Biochemist: The target is the tRNA(fMet)-specific endonuclease VapC, from the Terrabacteria group.

Target sequence: MYLLDTDHITLLARSGEEGERIRQRVLLAPEGEVSASIVSYEEQMRGWLAQLNRISAVNQQAIYYTRLEENLRFYNQIPLISFDTAVVEQFQALWVQRIRIGTMDLKIAATALAHDATLLTRNAKDFSKVPGLRLEDWSIGLPE

Starting minibinder: SAYEARFYEKIAFYMRRYAERGEGETIARFPLMSAERFVAHSRNPAYVRELARLIRLLRAKLAQ

Structure prediction before any mutation:
């Protein structure tokens, strides 16, 4: 089981080599094995809402509503992991161990641990601080 | 190659499933992006012909 971090989800939708490497690995993975966290949905939604709040010209808002719409469709069509009691317990365990990697990232790490998932991330520097967390970066290297 | 064949089969599988069922529109967009790159680089005419057909079919369906 694999869990995409928020940056992998962002790259997955982009043209270019990094996005294509992620897409190839997602497409080749067994169906249902790649998941996303509800926390990543929150993070991306907050970003798009912030953009809309800064823009007063209604004709310039259309692209951000399109991004919100795409965001909604993505999370409705991928295995989505809830932030439930088991994840909360993992988060609290990491917190008392003084793992300081940012609150949103800590929630994503807790989600991966609660589901025995390998976290897909570009930020091994921070996430390697989490004991027992498996990490892979699907944006680098080439499949054979 | 064996990798190219497996990747082609996965792209085609997901594109055909969306075309038949209409489910997983976002997932269909990922194989569509990969198919567009594949036809630009593949030397297998059968793969290129079939993916070009599926690209046209999915673009028409997604425009609805």
């Amino acid at each position: 089981m694999y869990l995409l971090d928020t940056d992998h989800i962002t790259l997955l939708a982009r043209s270019g080599e990094e996005g294509e490497r992620i897409r190839q690995r997602v497409l080749l993975a067994p169906e249902g094995e790649v998941s996303a966290s509800i926390v990543s949905y929150e993070e991306q939604m907050r970003g798009w809402l912030a953009q809309l709040n800064r823009i007063s010209a209604v004709n310039q808002q259309a692209i951000y509503y399109t991004r919100l719409e795409e965001n909604l469709r993505f999370y409705n069509q991928i295995p989505l992991i809830s932030f439930d009691t088991a994840v909360v317990e993992q988060f609290q365990a990491l917190w008392v161990q003084r793992i300081r990697i940012g609150t949103m990232d800590l929630k994503i790490a807790a989600t991966a641990l609660a589901h025995d998932a390998t976290l897909l991330t570009r930020n091994a520097k921070d996430f390697s601080k989490v004991p027992g967390l498996r990490l892979e970066d699907w944006s680098i290297g080439l499949p054979e | 190659s064996a990798y190219e064949a497996r990747f082609y089969e996965k792209i085609a599988f997901y594109m055909r499933r969306y075309a038949e069922r209409g489910e997983g529109e976002t997932i269909a967009r990922f194989p569509l992006m990969s198919a567009e790159r594949f036809v630009a680089h593949s030397r297998n005419p059968a793969y290129v012909r079939e993916l070009a057909r599926l690209i046209r079919l999915l673009r028409a369906k997604l425009a609805q």

Structural biologist: The structures, and each verdict on whether binding rises, falls or holds, are computed rather than measured.

Biochemist: The first mutant is T26G, in the binder's second helix. The threonine rests against target F74 and makes a backbone hydrogen bond to target Q77. What happens?

Structural biologist: The change is expected to help, so this mutant becomes the incumbent, the design to build on. Glycine keeps the backbone bond. Binder I27 and F30 gain contacts with target F74 and A13, respectively, and binder R29 pairs with target E70, though binder E25 loses its salt bridge to R73. Removing the side chain may let the helix settle differently.

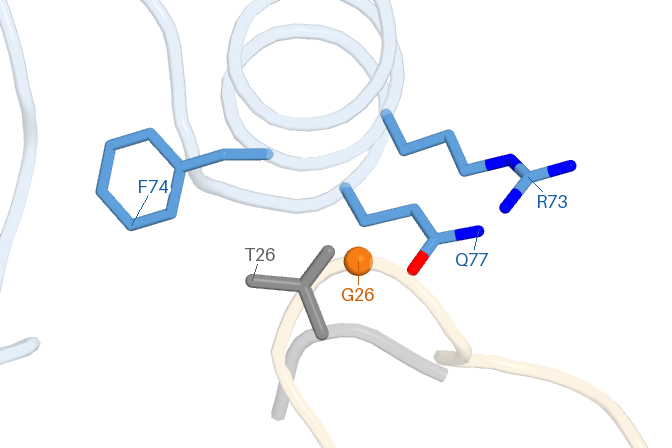
T26G is shown with target R73, F74 and Q77, with the old side chain gray, the new residue orange and the target's residues blue. Each close-up shows one of several predicted models, with close polar atoms joined by dashes; the text counts only contacts that most of the models share.

Biochemist: What about F7V with E25S? Binder F7, in the first helix, touches target Q24, L27 and L28, while E25 makes a backbone hydrogen bond to target Q77.

Structural biologist: Together they are predicted to diminish binding. Valine keeps Q24 and L28 but misses L27, and serine only grazes target R73. Binder I27 gains a backbone bond to Q77 but leaves target F74. The blame can't be assigned to either change alone.

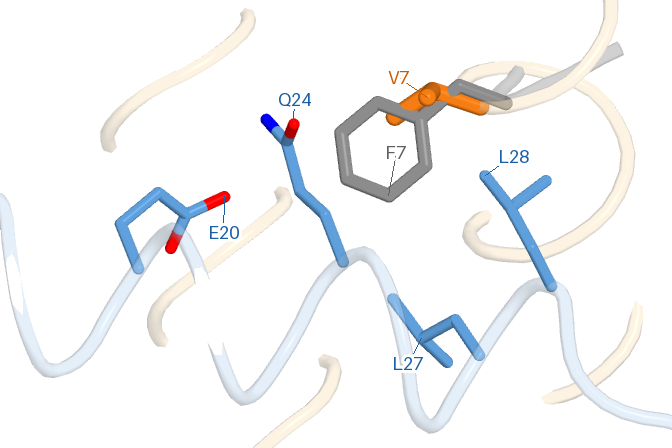
F7V is shown with target E20, Q24, L27 and L28.

Biochemist: Binder M33, in the second helix, lies against target A13, R14, S15 and R23. How does M33R fare?

Structural biologist: It is expected to hurt badly, and the binder can no longer be placed reliably. With no new contacts to read, I can only infer that a positive charge is unwelcome beside two target arginines.

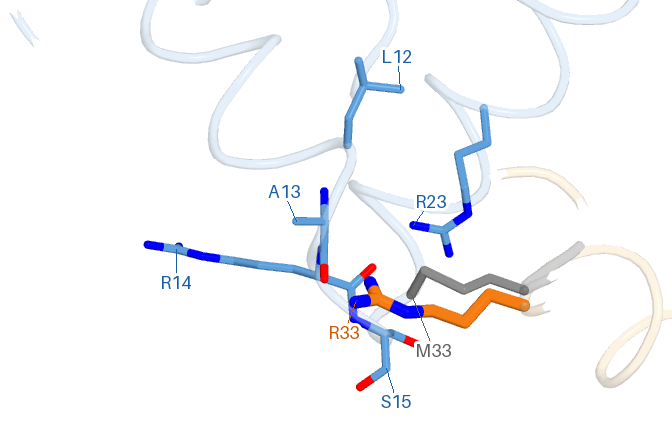
M33R is laid onto the earlier design's pose, beside target L12, A13, R14, S15 and R23.

Biochemist: In the first helix, binder R17 forms a salt bridge with target E31. What does R17K do?

Structural biologist: Predicted binding is about the same, so the incumbent keeps arginine. Lysine makes the same bridge, suggesting that either positive group serves.

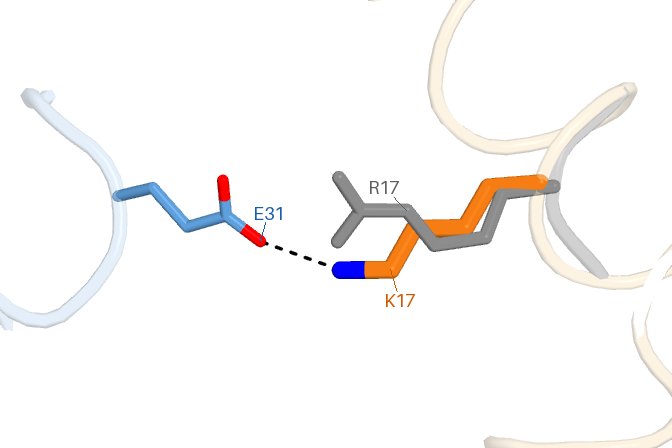
R17K appears with target E31.

Biochemist: And R37F, in the second helix, where the binder's arginine leans on target E20?

Structural biologist: That is predicted to diminish binding. Phenylalanine still meets E20, but binder F7 loses target L27, and binder I27 loses target F74. Those distant shifts may contribute, as may removing a positive charge near target glutamates.

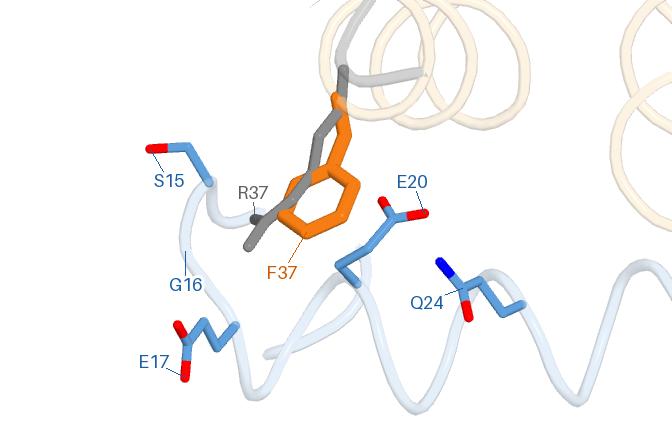
R37F is drawn with target S15, G16, E17, E20 and Q24.

Biochemist: The incumbent's F7 still sits against target Q24, L27 and L28. What comes of F7L?

Structural biologist: A predicted boost in binding, and leucine is carried forward. Of those partners it retains only Q24, so the contacts don't explain the gain. It does caution against blaming the valine mutant's result on losing L27.

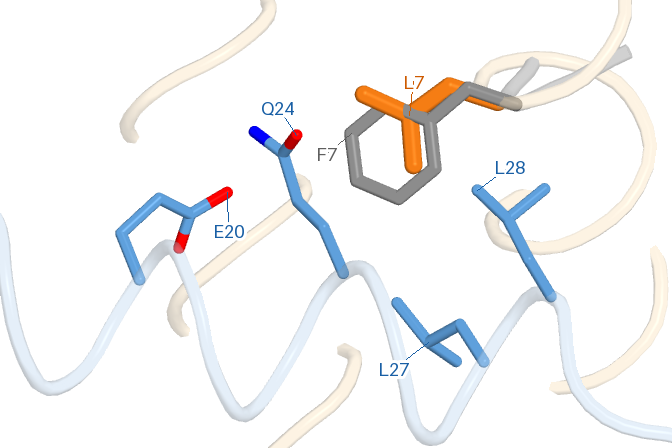
F7L is shown beside target E20, Q24, L27 and L28.

Biochemist: Now take F30I with R37Y. Binder F30, in the second helix, contacts target L12, A13, R23 and F74. In this incumbent, R37 touches target E20 and forms a salt bridge with E17.

Structural biologist: The pair is expected to help, and both join the incumbent. Isoleucine nestles against target L12, R23 and L27, while tyrosine lies along both glutamates and hydrogen-bonds to E17. Binder R29 also bonds to the backbone of target A13, and binder P31 meets target L27. A compact, branched side chain may suit this largely nonpolar patch, but neither change can claim the credit alone.

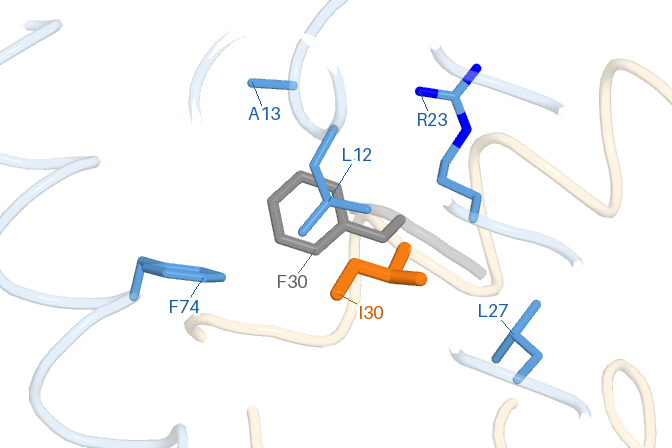
F30I is drawn among target L12, A13, R23, L27 and F74.

Biochemist: How about Y14V with S34Y? Binder Y14, in the first helix, touches target L27, and S34, in the second, hydrogen-bonds to target E20.

Structural biologist: This mutant is predicted to diminish binding sharply, and it yields no trustworthy arrangement of the complex. Tyrosine may be too bulky at 34, or valine too short to cover L27, or both.

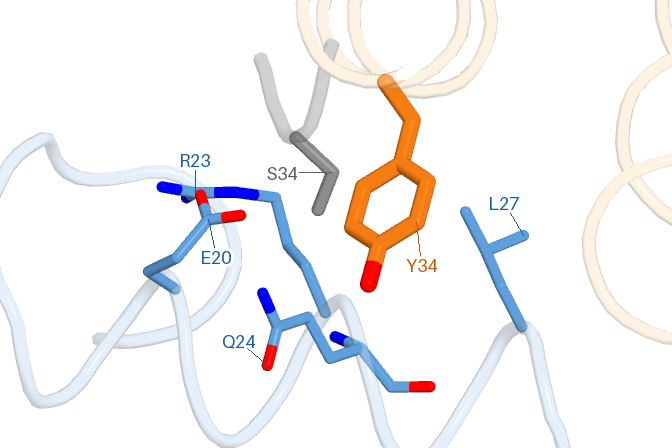
S34Y appears with target E20, R23, Q24 and L27.

Biochemist: Binder I30 sits against target L12, R23 and L27. What is the verdict on I30M?

Structural biologist: Methionine is expected to hurt, so isoleucine stays. The new side chain keeps L12 and R23 but trades L27 for target V26. Both residues are hydrophobic, so shape or methionine's greater flexibility probably makes the difference.

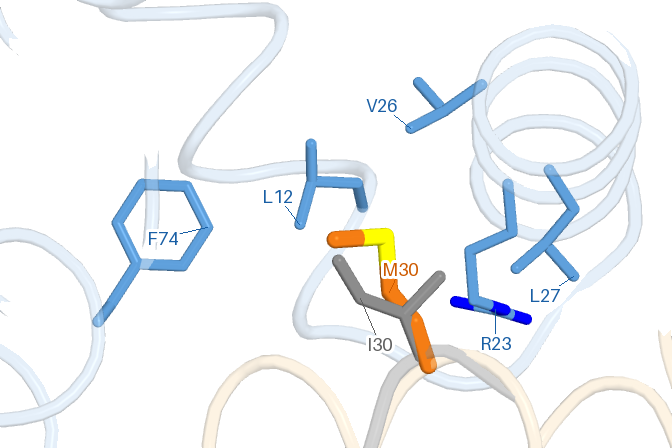
I30M is shown with target L12, R23, V26, L27 and F74.

Biochemist: G24N changes a glycine in the loop between those binder helices, where it just brushes target Q77. What follows?

Structural biologist: It is predicted to diminish binding, even though asparagine makes fuller contact with Q77. Glycine allows backbone angles that other residues find costly, and the loop may need that freedom.

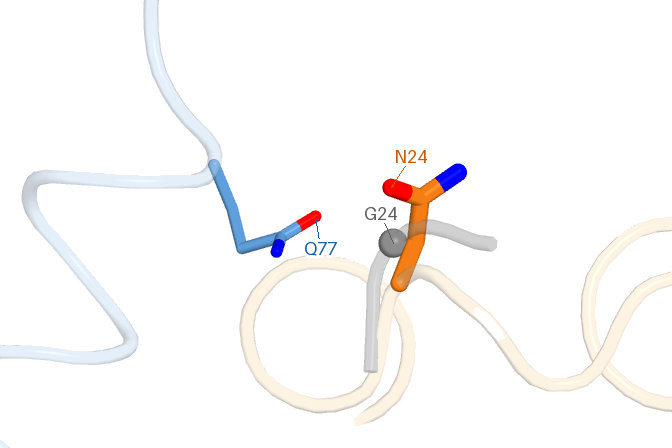
G24N is drawn beside target Q77.

Biochemist: Binder Y37 touches target E17 and E20 and hydrogen-bonds to E17. What does Y37H do?

Structural biologist: Little difference is expected, and tyrosine remains. Histidine preserves the bond to E17 and the contact with E20, so the smaller ring seems able to do much the same job.

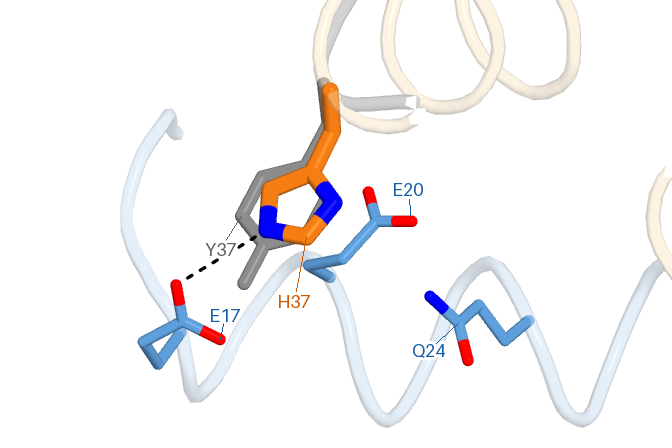
Y37H appears with target E17, E20 and Q24.

Biochemist: And P31A? That proline is in the binder's second helix, against target L27.

Structural biologist: Alanine is predicted to boost binding and enters the incumbent. It hardly reaches L27, but binder Y14 gains target E31, and binder E25 touches and hydrogen-bonds to target Q77. Meanwhile binder I27 leaves Q77, and binder R29 loses its links to target A13 and E70. With contacts both won and lost, a plausible reason is the helix itself: alanine restores the backbone amide hydrogen that proline lacks.

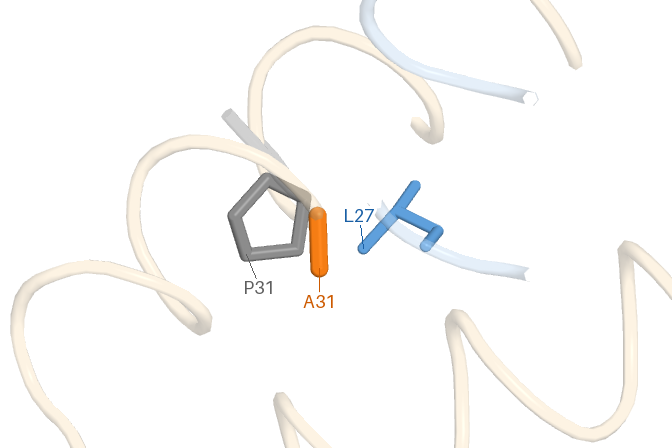
P31A is shown with target L27.

Biochemist: Binder S34 still hydrogen-bonds to target E20. How does S34N compare?

Structural biologist: It is expected to hurt. Asparagine keeps the bond, and both it and binder L7 gain contact with target L27, so the contacts offer no clear cause. Perhaps a larger side chain fits awkwardly here.

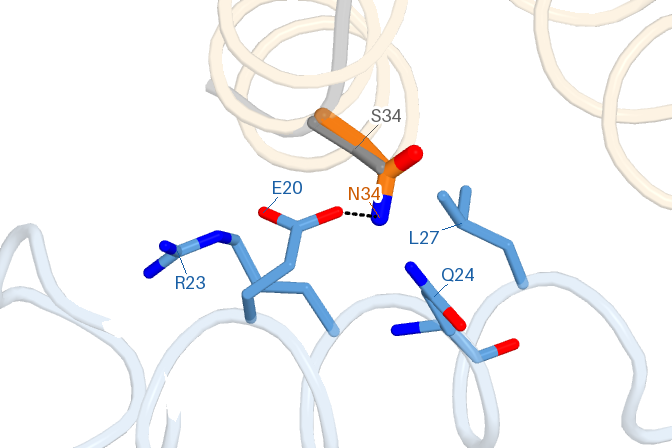
S34N is drawn with target E20, R23, Q24 and L27.

Biochemist: In the second helix, binder R29 now rests against target R73, another positive residue. What about R29D?

Structural biologist: Binding is predicted to hold roughly steady, so the incumbent stands. Both the aspartate and binder E25 form salt bridges with R73. The cost of pulling water away from those charges may cancel their attraction.

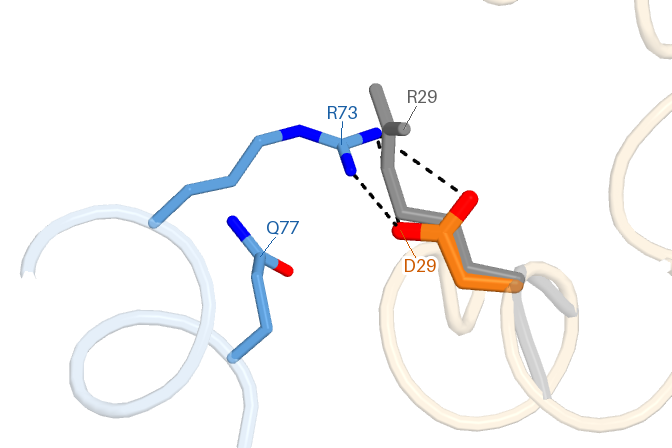
R29D appears beside target R73 and Q77.

Biochemist: Consider E25Q with Y37F. Binder E25 touches and hydrogen-bonds to target Q77, while Y37 now contacts just target E20.

Structural biologist: The expected effect is about neutral, and neither is kept. Glutamine preserves both interactions with Q77, and phenylalanine lies against target E17 and E20. Neither the charge at 25 nor the hydroxyl at 37 looks essential here. The earlier R37F was compared with arginine, in a different background.

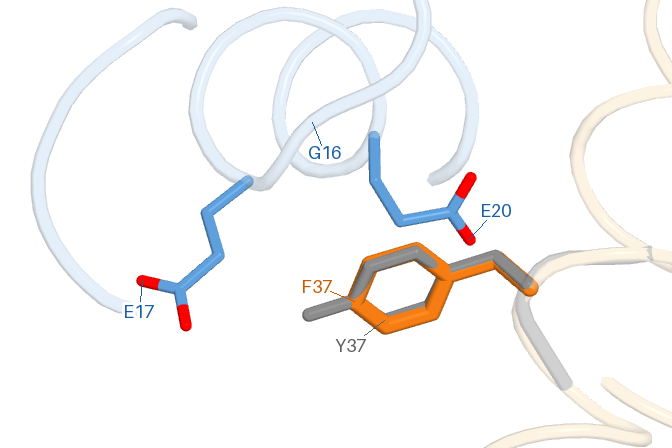
Y37F is shown with target G16, E17 and E20.

Biochemist: What happens with S34A, at the binder serine that hydrogen-bonds to target E20?

Structural biologist: Predicted binding scarcely moves, and serine stays. Alanine gives up the bond and only skims target E20, R23 and L27. Alongside the asparagine and tyrosine mutants, this suggests that small size matters more than the hydrogen bond.

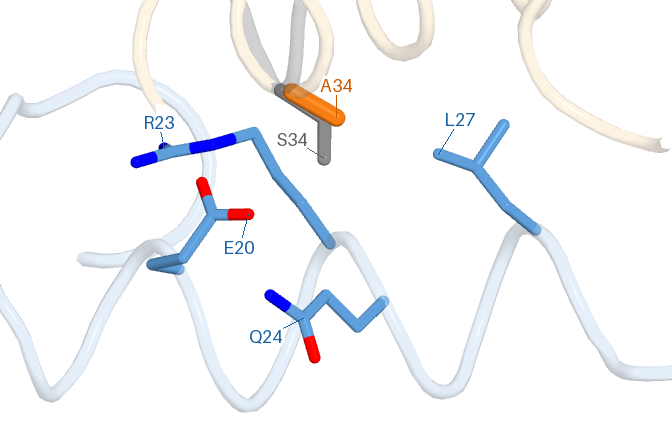
S34A is drawn beside target E20, R23, Q24 and L27.

Biochemist: Which design comes out best overall?

Structural biologist: The one carrying F7L, T26G, F30I, P31A and R37Y, which together are predicted to boost binding greatly over the start.

Its sequence: SAYEARLYEKIAFYMRRYAERGEGEGIARIALMSAEYFVAHSRNPAYVRELARLIRLLRAKLAQ

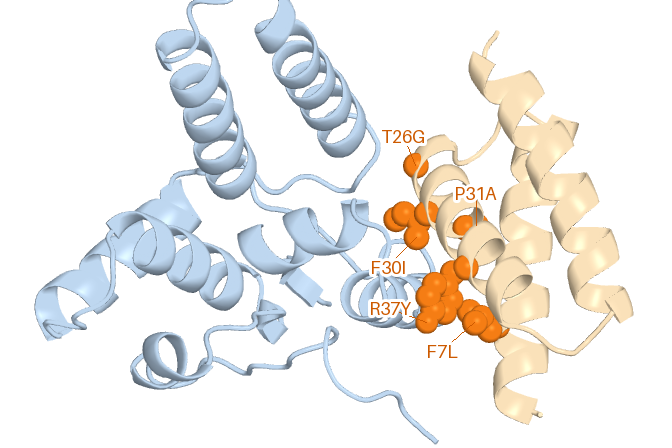
The whole final complex has the target in pale blue and the binder in pale orange, with side chains that differ from the start as orange spheres.

Biochemist: So what does this target want from a binder?

Structural biologist: The predictions favor two helices covering the surface around target R23, Q24, L27 and L28. On the binder's first helix, Y3, R6, L7, K10 and Y14 line the target from Q24 to E31, with leucine preferred at 7 and either arginine or lysine at 17 pairing with E31.

On the second, they favor hydrophobic side chains at the center: isoleucine at 30 against target L12, R23 and L27, and methionine at 33 against target A13 and R23. Small residues suit the positions around them, with glycine at 24 and 26, alanine at 31, and serine or alanine at 34. A polar side chain at 25 meets target Q77, and tyrosine or histidine serves at 37 beside target E20.

They disfavor arginine at 33, methionine at 30, proline at 31, asparagine at 24 and larger residues at 34, and adding salt bridges to target R73 brings no expected gain.